Client: The target is the Peptidase M41 domain-containing protein from Mycobacteriaceae.

Target sequence: MAAQLRTDAAEQDRLASAFHEAGHAVAAVVLGGRIHQAVLDTGPARTEYDEPPSSAVGPIAYAGPWCEARALARLAGRYTAPGPRDMQHVLPTNCADWKILIATGGPEAAHGVVPILERCWPAVLTVAGKLFTTGTAGHRDVCAALHLTDDGGPGSVELACIRSGLRAVS

Starting minibinder: DDDDDELEEFLEDHLMLIFMRFARLYKQLEKAKKDGSNGSKREALAKRLAELEKMEEKILDIYREFRRRREREEERRRRRN

Backbone model:
Amino acid sequence: MAAQLRTDAAEQDRLASAFHEAGHAVAAVVLGGRIHQAVLDTGPARTEYDEPPSSAVGPIAYAGPWCEARALARLAGRYTAPGPRDMQHVLPTNCADWKILIATGGPEAAHGVVPILERCWPAVLTVAGKLFTTGTAGHRDVCAALHLTDDGGPGSVELACIRSGLRAVS
Amino acid sequence: DDDDDELEEFLEDHLMLIFMRFARLYKQLEKAKKDGSNGSKREALAKRLAELEKMEEKILDIYREFRRRREREEERRRRRN
């Protein structure tokens, strides 16, 4: 039953968009940044965040499509990691994320974010759920989803533990 | 192991189902507010929404703890090898 969820196409598109933006938001925070908001319902779906360090630009851009691809696979009853076809579907060459990735070394240079997203999948689920249901999520929502006791930021010891894998699941 | 894989998959699928149920109930409440529905209907919807929100939080906690347990087991296996 769960592998064949009975949803209409609009709900599936919205859920895919929710995971896309949740991926950007969680990656941005884990990499030490601050988001202003993630939104689905007021204008184009987007996550707004402060300019990250140059090394994080590609990873954050990759995180959105990757989380979307994983969610779409789950909706289709597939539990393997997103493959090349999955990624091509969520990363068309005319999209903003693709353009960022090409400018920062291509999608393969950003793959280091994937283990972080897998460790933080419960947080991605939490943020995507809020986006799907209410249409918006803020920085505090992401920090709460990651179970941080601080407000994040570049000096956060908890985020450093997540990035290094010392904190195995968030 | 295959049983742990199936349980993890089941929990993720169940969470997505819960998101859909939560979102549909939330839409019903927002529509009832806009339509000027009687206060009793809006209050009943709000109660159901609050109950579902608490259920979602509990299931997310169960999923997170299950994931943490699996990772601890994998780490022990890696250290033995």
């Amino acid at each position: 039953m769960a592998a064949q969820l009975r949803t209409d196409a609009a709900e599936q598109d919205r859920l895919a968009s929710a995971f896309h933006e949740a991926g950007h938001a969680v990656a941005a925070v884990v990499l030490g940044g601050r988001i202003h908001q993630a939104v689905l319902d007021t204008g184009p779906a987007r996550t707004e965040y402060d300019e990250p360090p140059s090394s994080a630009v590609g990873p954050i851009a990759y995180a959105g499509p990757w989380c979307e691809a994983r969610a779409l696979a789950r909706l289709a009853g597939r539990y393997t990691a997103p493959g090349p076809r999955d990624m091509q579907h969520v990363l068309p060459t005319n999209c903003a994320d693709w353009k960022i990735l090409i400018a920062t070394g291509g999608p393969e240079a950003a793959h280091g974010v994937v283990p972080i997203l897998e460790r933080c999948w419960p947080a991605v689920l939490t943020v995507a759920g809020k986006l799907f249901t209410t249409g918006t999520a803020g920085h505090r929502d992401v920090c709460a989803a990651l179970h941080l006791t601080d407000d994040g930021g570049p000096g956060s010891v908890e985020l450093a533990c997540i990035r290094s894998g010392l904190r195995a699941v968030s | 192991d295959d049983d742990d894989d199936e349980l993890e998959e089941f929990l993720e699928d169940h969470l997505m189902l819960i998101f859909m149920r939560f979102a549909r109930l939330y839409k019903q409440l927002e529509k009832a507010k806009k339509d000027g529905s009687n206060g009793s209907k809006r209050e009943a919807l709000a109660k159901r929404l609050a109950e579902l929100e608490k259920m979602e939080e509990k299931i997310l906690d169960i999923y997170r703890e299950f994931r943490r347990r699996r990772e601890r087991e994998e780490e022990r296996r890696r250290r033995r090898n």

Consultant: All structures here are modelled, and every effect on binding is predicted from them rather than measured.

Client: What does E12K/F22A do to the binder?

Consultant: Binder E12 forms salt bridges with target R70 and R74, and binder F22 rests against target T133. Predicted affinity decreases sharply from the starting design, our baseline. The mutant has no reliable pose. A lysine facing two arginines is plausibly repelled, though losing the ring may also matter.

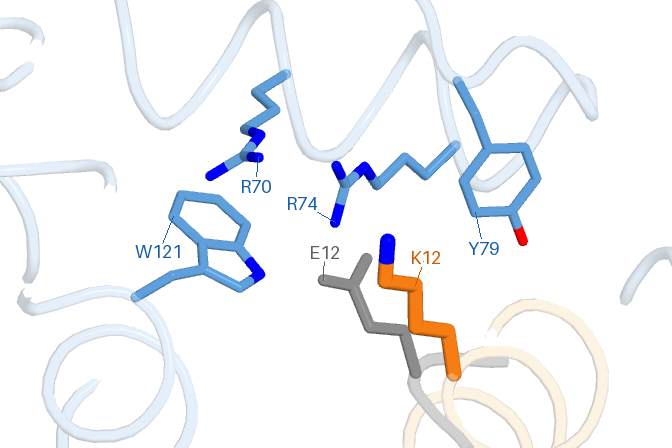
E12K, with the old side chain in gray, the new one in orange and target R70, R74, Y79 and W121 in blue. Only one of the repeated predictions is pictured each time, with dashes for its possible hydrogen bonds; the text counts only contacts that most of the models share.

Client: What about R67Y?

Consultant: Binder R67 hydrogen bonds to the backbone of target E118 and touches target V169. The mutant scores far below the baseline, and its placement is uncertain. A rigid tyrosine probably cannot reproduce arginine's long, flexible reach.

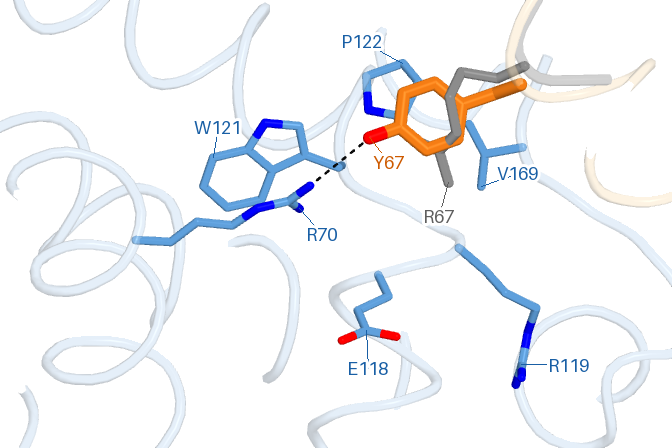
R67Y among target E118, W121, P122 and V169.

Client: How does F22M/R67N/E71D fare?

Consultant: The original residues meet target T133, the E118 backbone and V169, and A168, respectively. Predicted affinity decreases. Methionine keeps the T133 contact, but the asparagine only grazes target P122 and the aspartate hardly reaches A168. Shortening both side chains may loosen the binder's second helix from the target.

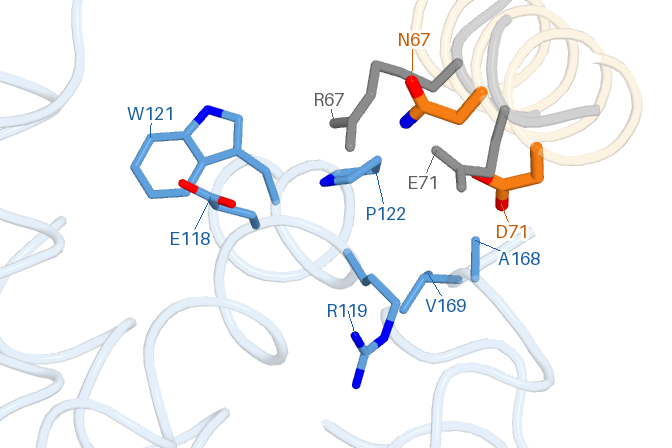
R67N/E71D near target E118, P122, A168 and V169.

Client: And R67H alone?

Consultant: This replaces the arginine spanning target E118 and V169, and it scores far below the baseline. Histidine keeps the E118 backbone hydrogen bond and touches target P122 instead of V169, while binder R68 also loses its packing against V169. That hydrogen bond alone seems insufficient, so length or charge may matter too.

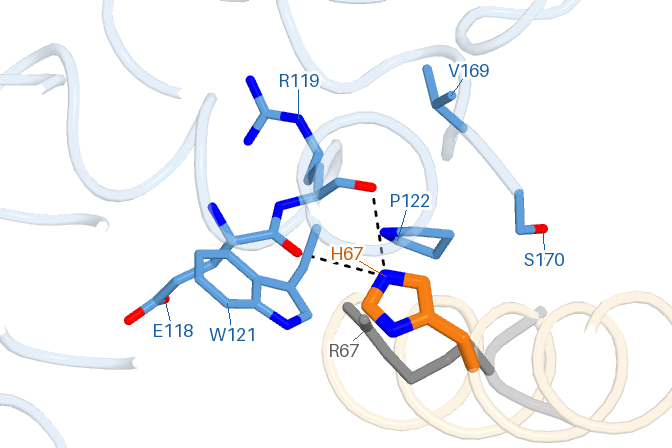
R67H beside target E118, P122 and V169.

Client: What happens with L60R/R68K/E71Q?

Consultant: Binder L60 touches target T126, and binder E71 touches target A168. Binder R68 lies against target V169 and bonds to its backbone, near the like charge of target R167. There is a large decrease in predicted affinity. With no dependable pose, contacts cannot tell us which mutation is responsible.

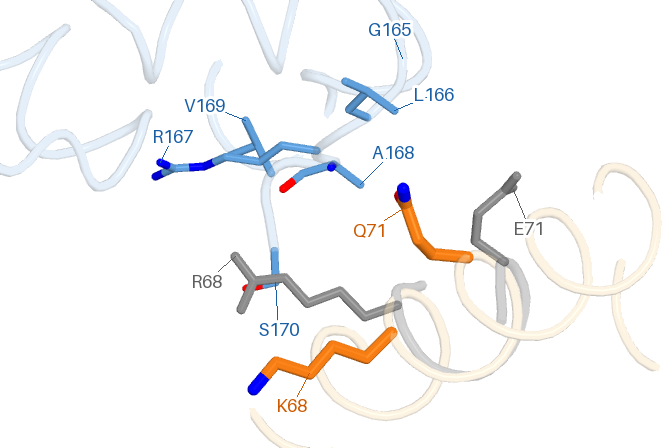
R68K/E71Q alongside target R167, A168 and V169.

Client: How about E12I/D13W/Y26F?

Consultant: Binder E12 pairs with target R70 and R74, binder D13 touches target A2 and hydrogen bonds to target Y79, and binder Y26 brushes target T133. The mutant scores far below the baseline and cannot be placed confidently. Replacing two acids with hydrophobic groups likely sacrifices their polar interactions.

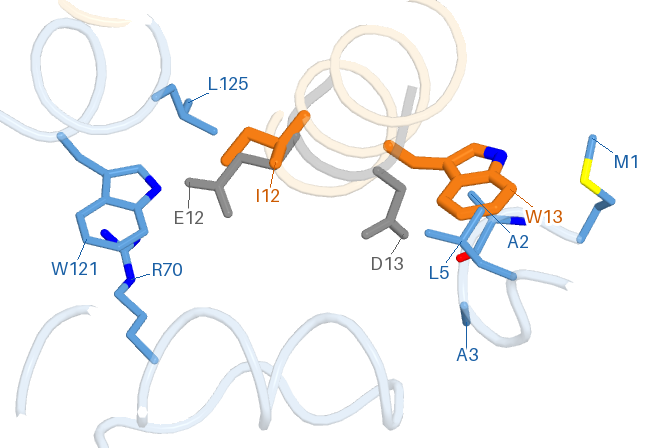
E12I/D13W laid onto the earlier design's pose, near target A2, L5, R70 and W121.

Client: What does E12V/E71R give?

Consultant: The first glutamate bridges to target R70 and R74, and the second sits against target A168. Predicted affinity decreases steeply, leaving no trustworthy pose. Valine cannot form salt bridges, which is a likely cost, but the charge reversal at binder position 71 could contribute.

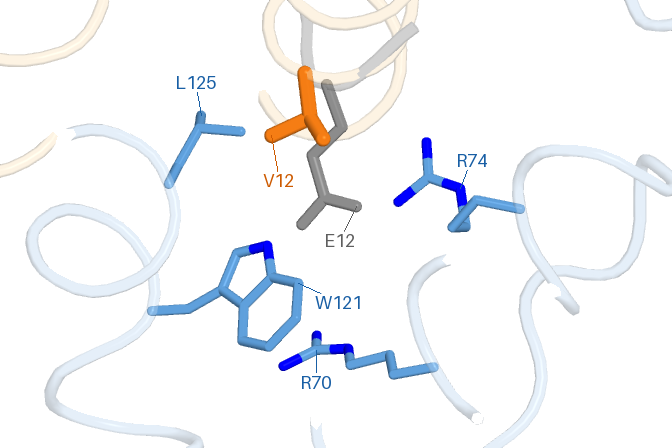
E12V facing target R70, R74, W121 and L125.

Client: And L15E/R64L/R67K?

Consultant: Binder L15 grazes target L125, binder R64 touches target P122 and bonds to target H147, and binder R67 reaches target E118 and V169. This scores far below the baseline. The new contacts are uncertain, though leucine cannot make arginine's side-chain hydrogen bond, and an acid may suit the hydrophobic L125 poorly.

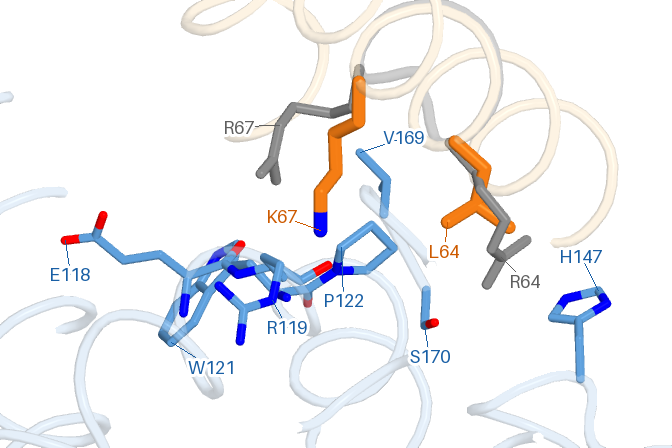
R64L/R67K laid onto the earlier design's pose, by target E118, P122, H147 and V169.

Client: What comes of F19Y/M20R/Y63W?

Consultant: Binder F19 lies on target L125 and G129, binder M20 on target T7 and F132, and binder Y63 on target P122 and L125. Predicted affinity decreases greatly, and no convincing pose emerges. This largely nonpolar surface may not accept the added hydroxyl, charge and bulk together.

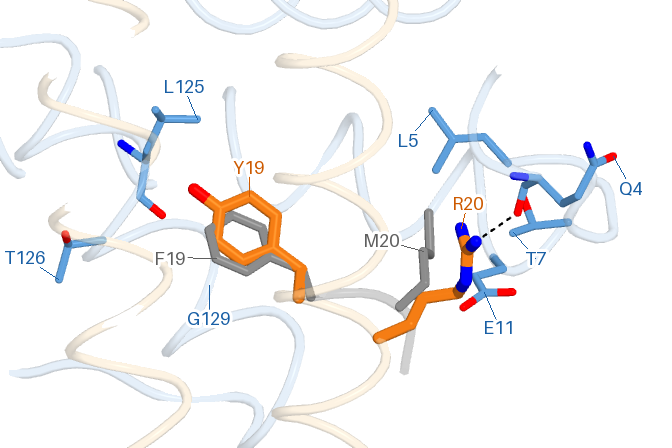
F19Y/M20R near target T7, E11, L125 and G129.

Client: Where does M16F/R64T/R67F land?

Consultant: Binder M16 sits among target F19, A71, R74 and L75, binder R64 meets target P122 and H147, and binder R67 spans target E118 and V169. The mutant scores below the baseline. Binder F16 gains target L15 but gives up R74, binder T64 keeps only P122, and binder F67 lies against target R119, W121 and P122. Losing both arginines' hydrogen bonds may outweigh the new packing, though the individual effects are not separated.

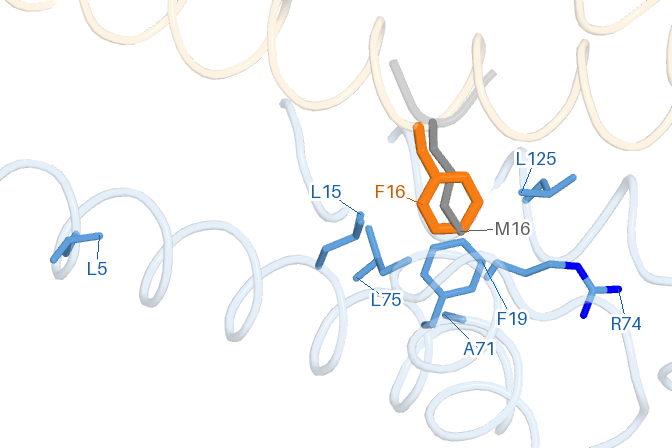
M16F among target L15, F19, A71, R74 and L75.

Client: What about E9P?

Consultant: Binder E9 leans on target Y79. The mutant scores far below the baseline. Proline still touches Y79, so the contacts do not explain the loss. It lacks a backbone amide hydrogen and may destabilize the binder's first helix.

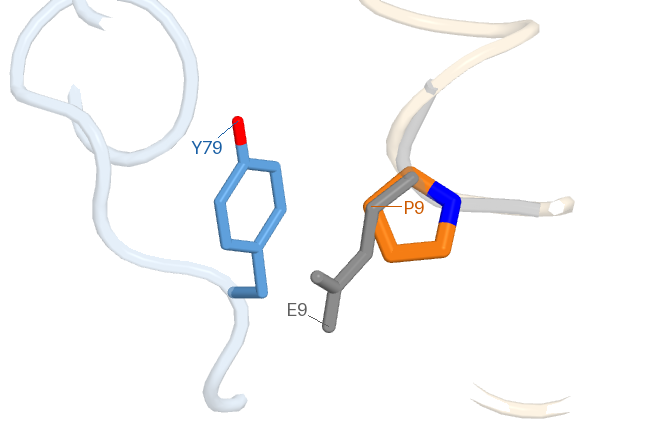
E9P next to target Y79.

Client: How does F19Y/M20Q/R68E compare?

Consultant: Binder F19 and M20 cover target L125, G129, T7 and F132, while binder R68 holds target V169. Predicted affinity decreases sharply, with no reliable placement. A glutamate might complement nearby target R167, but any such benefit appears outweighed, perhaps by making two hydrophobic residues more polar.

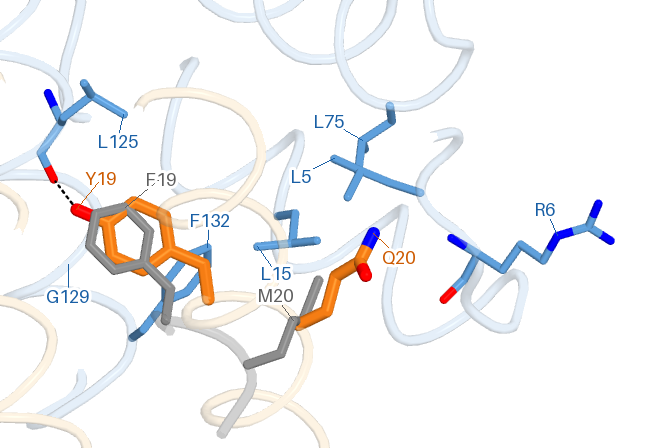
F19Y/M20Q near target L15, L75, L125, G129 and F132.

Client: And E12I by itself?

Consultant: It replaces the glutamate paired with target R70 and R74, and scores far below the baseline. The pose is unresolved, but this mutation is clearly enough to do the damage alone. Together with the lysine and valine mutants, it suggests that this positive patch needs an acidic partner.

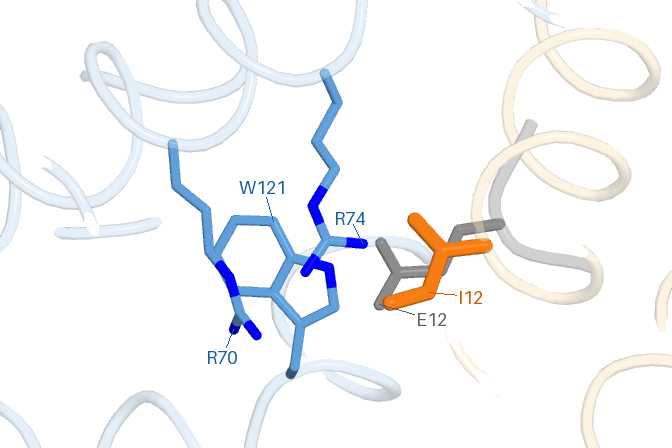
E12I opposite target R70, R74 and W121.

Client: What does A23G do?

Consultant: Binder A23 sits against target F132 and T133. Predicted affinity increases, and A23G joins the baseline. Glycine only skims those residues, so added contact there is not the explanation. Although glycine usually costs helix stability, removing the methyl group may let the helix settle more comfortably on the target.

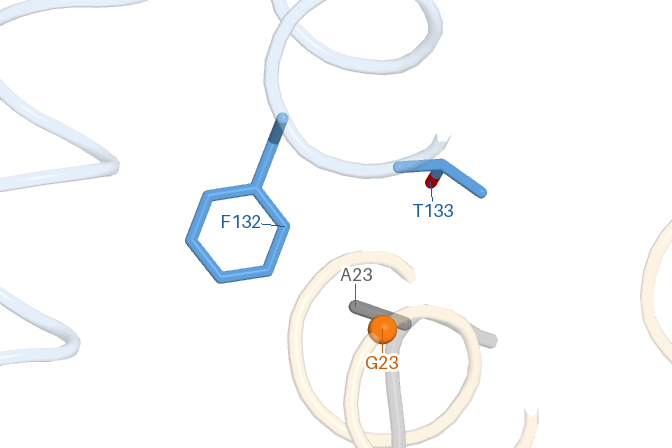
A23G beside target F132 and T133.

Client: On that baseline, what about M16F/Y26R?

Consultant: Binder M16 nestles among target L15, F19, A71, R74 and L75, and binder Y26 touches target T133. The mutant scores far above the baseline, so both mutations carry forward. Binder F16 meets the same residues, and its ring may fill that mostly hydrophobic pocket better, a benefit that the lost arginines could mask in M16F/R64T/R67F. Binder R26 forms a salt bridge with target E11 and bonds to the backbone of target F132, despite the nearby positive charge of target R14. Elsewhere, binder F19 trades target L125 for target L15 and F19, and binder E12 loses its bridge to target R70 while packing against target R74. Neither mutation can take sole credit.

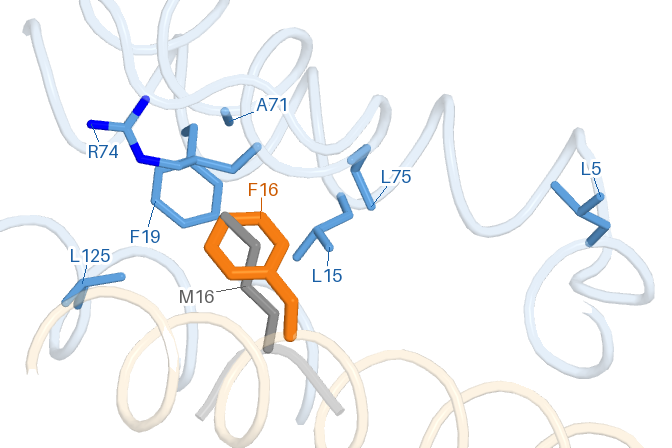
M16F surrounded by target L15, F19, A71, R74 and L75.

Client: What happens with E9K?

Consultant: Binder E9 rests on target Y79. Predicted affinity is essentially unchanged, and the baseline keeps its glutamate. Lysine makes the same contact, suggesting that charge matters little here and that proline's problem lies in the backbone.

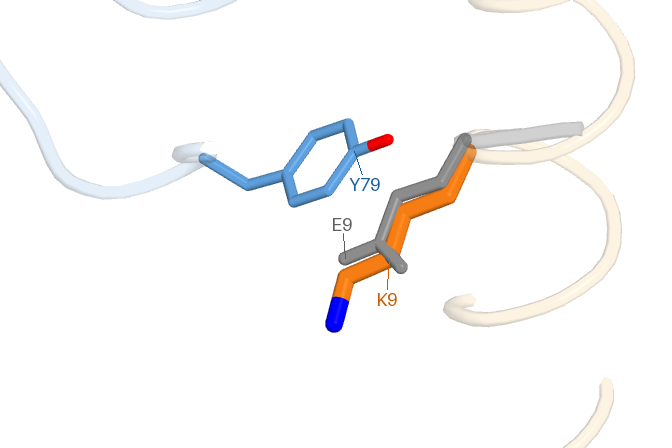
E9K next to target Y79.

Client: How does E9G/R68E/E71L fare?

Consultant: Binder E9 touches target Y79, binder R68 target V169, and binder E71 target A168 and V169. It scores far below the baseline. The glycine backbone bonds to target R74, the new glutamate keeps V169, and leucine keeps only A168. Binder D13 leaves target Y79 for a salt bridge with target R74. Losing the hold on Y79 or loosening the helix could be responsible, though the three mutations are not separated.

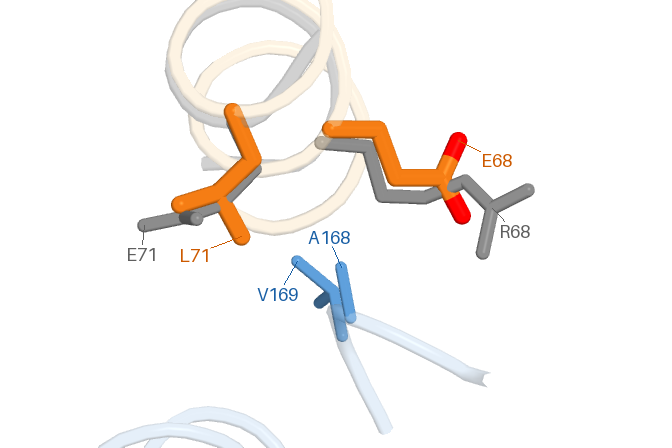
R68E/E71L by target A168 and V169.

Client: And H14Y/E53K/L60I?

Consultant: Binder H14 has no consistent target contact, binder E53 just brushes target T133, and binder L60 lies on target L125 and T126. Predicted affinity increases, and all three enter the baseline. Binder K53 hydrogen bonds to target T133 and the backbone of target G129. Binder I60 keeps only L125, and binder Y14 still has no regular partner. The lysine's new bonds are the most plausible cause, but no mutant isolates them.

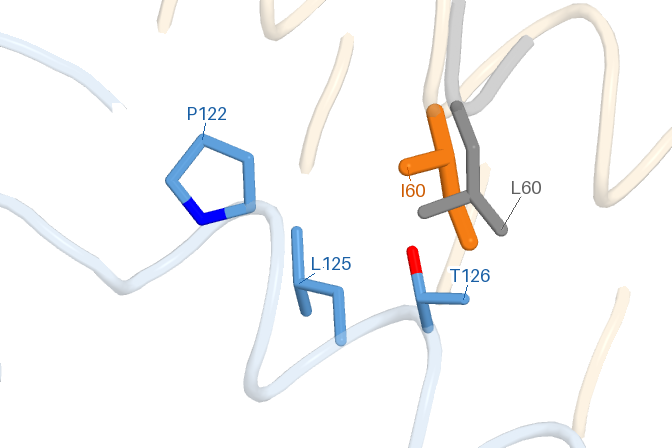
L60I near target P122, L125 and T126.

Client: Which design is best overall?

Consultant: The one carrying H14Y/M16F/A23G/Y26R/E53K/L60I. It scores far above the starting design, and its interface is predicted with confidence.

Final sequence: DDDDDELEEFLEDYLFLIFMRFGRLRKQLEKAKKDGSNGSKREALAKRLAELKKMEEKIIDIYREFRRRREREEERRRRRN

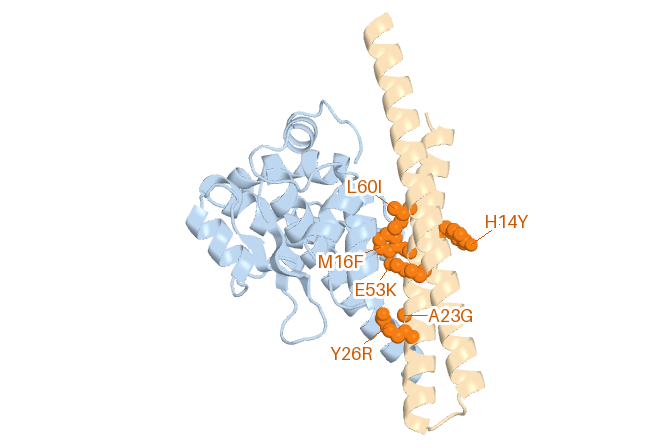
The whole final complex, with the target pale blue, the binder pale orange and side chains that differ from the start as orange spheres.

Client: What does this target want from a binder?

Consultant: The predictions favor a hydrophobic center on the first helix: binder F16 in the pocket around target F19, A71 and L75, flanked by binder F19 and M20. They favor an acid at binder position 12 facing target R74, and glycine over alanine at 23. Binder R26 reaching target E11 and binder K53 reaching target G129 and T133 also look useful, although they, like F16, appear only in combinations. On the second helix, arginine at 67 is preferred against target E118 and V169.

The clearest things to avoid are losing the acid at binder position 12, replacing R67, and putting proline at 9. Combined mutants also caution, less firmly, against added polarity at binder positions 19 and 20 and against breaking the bond between binder D13 and target Y79.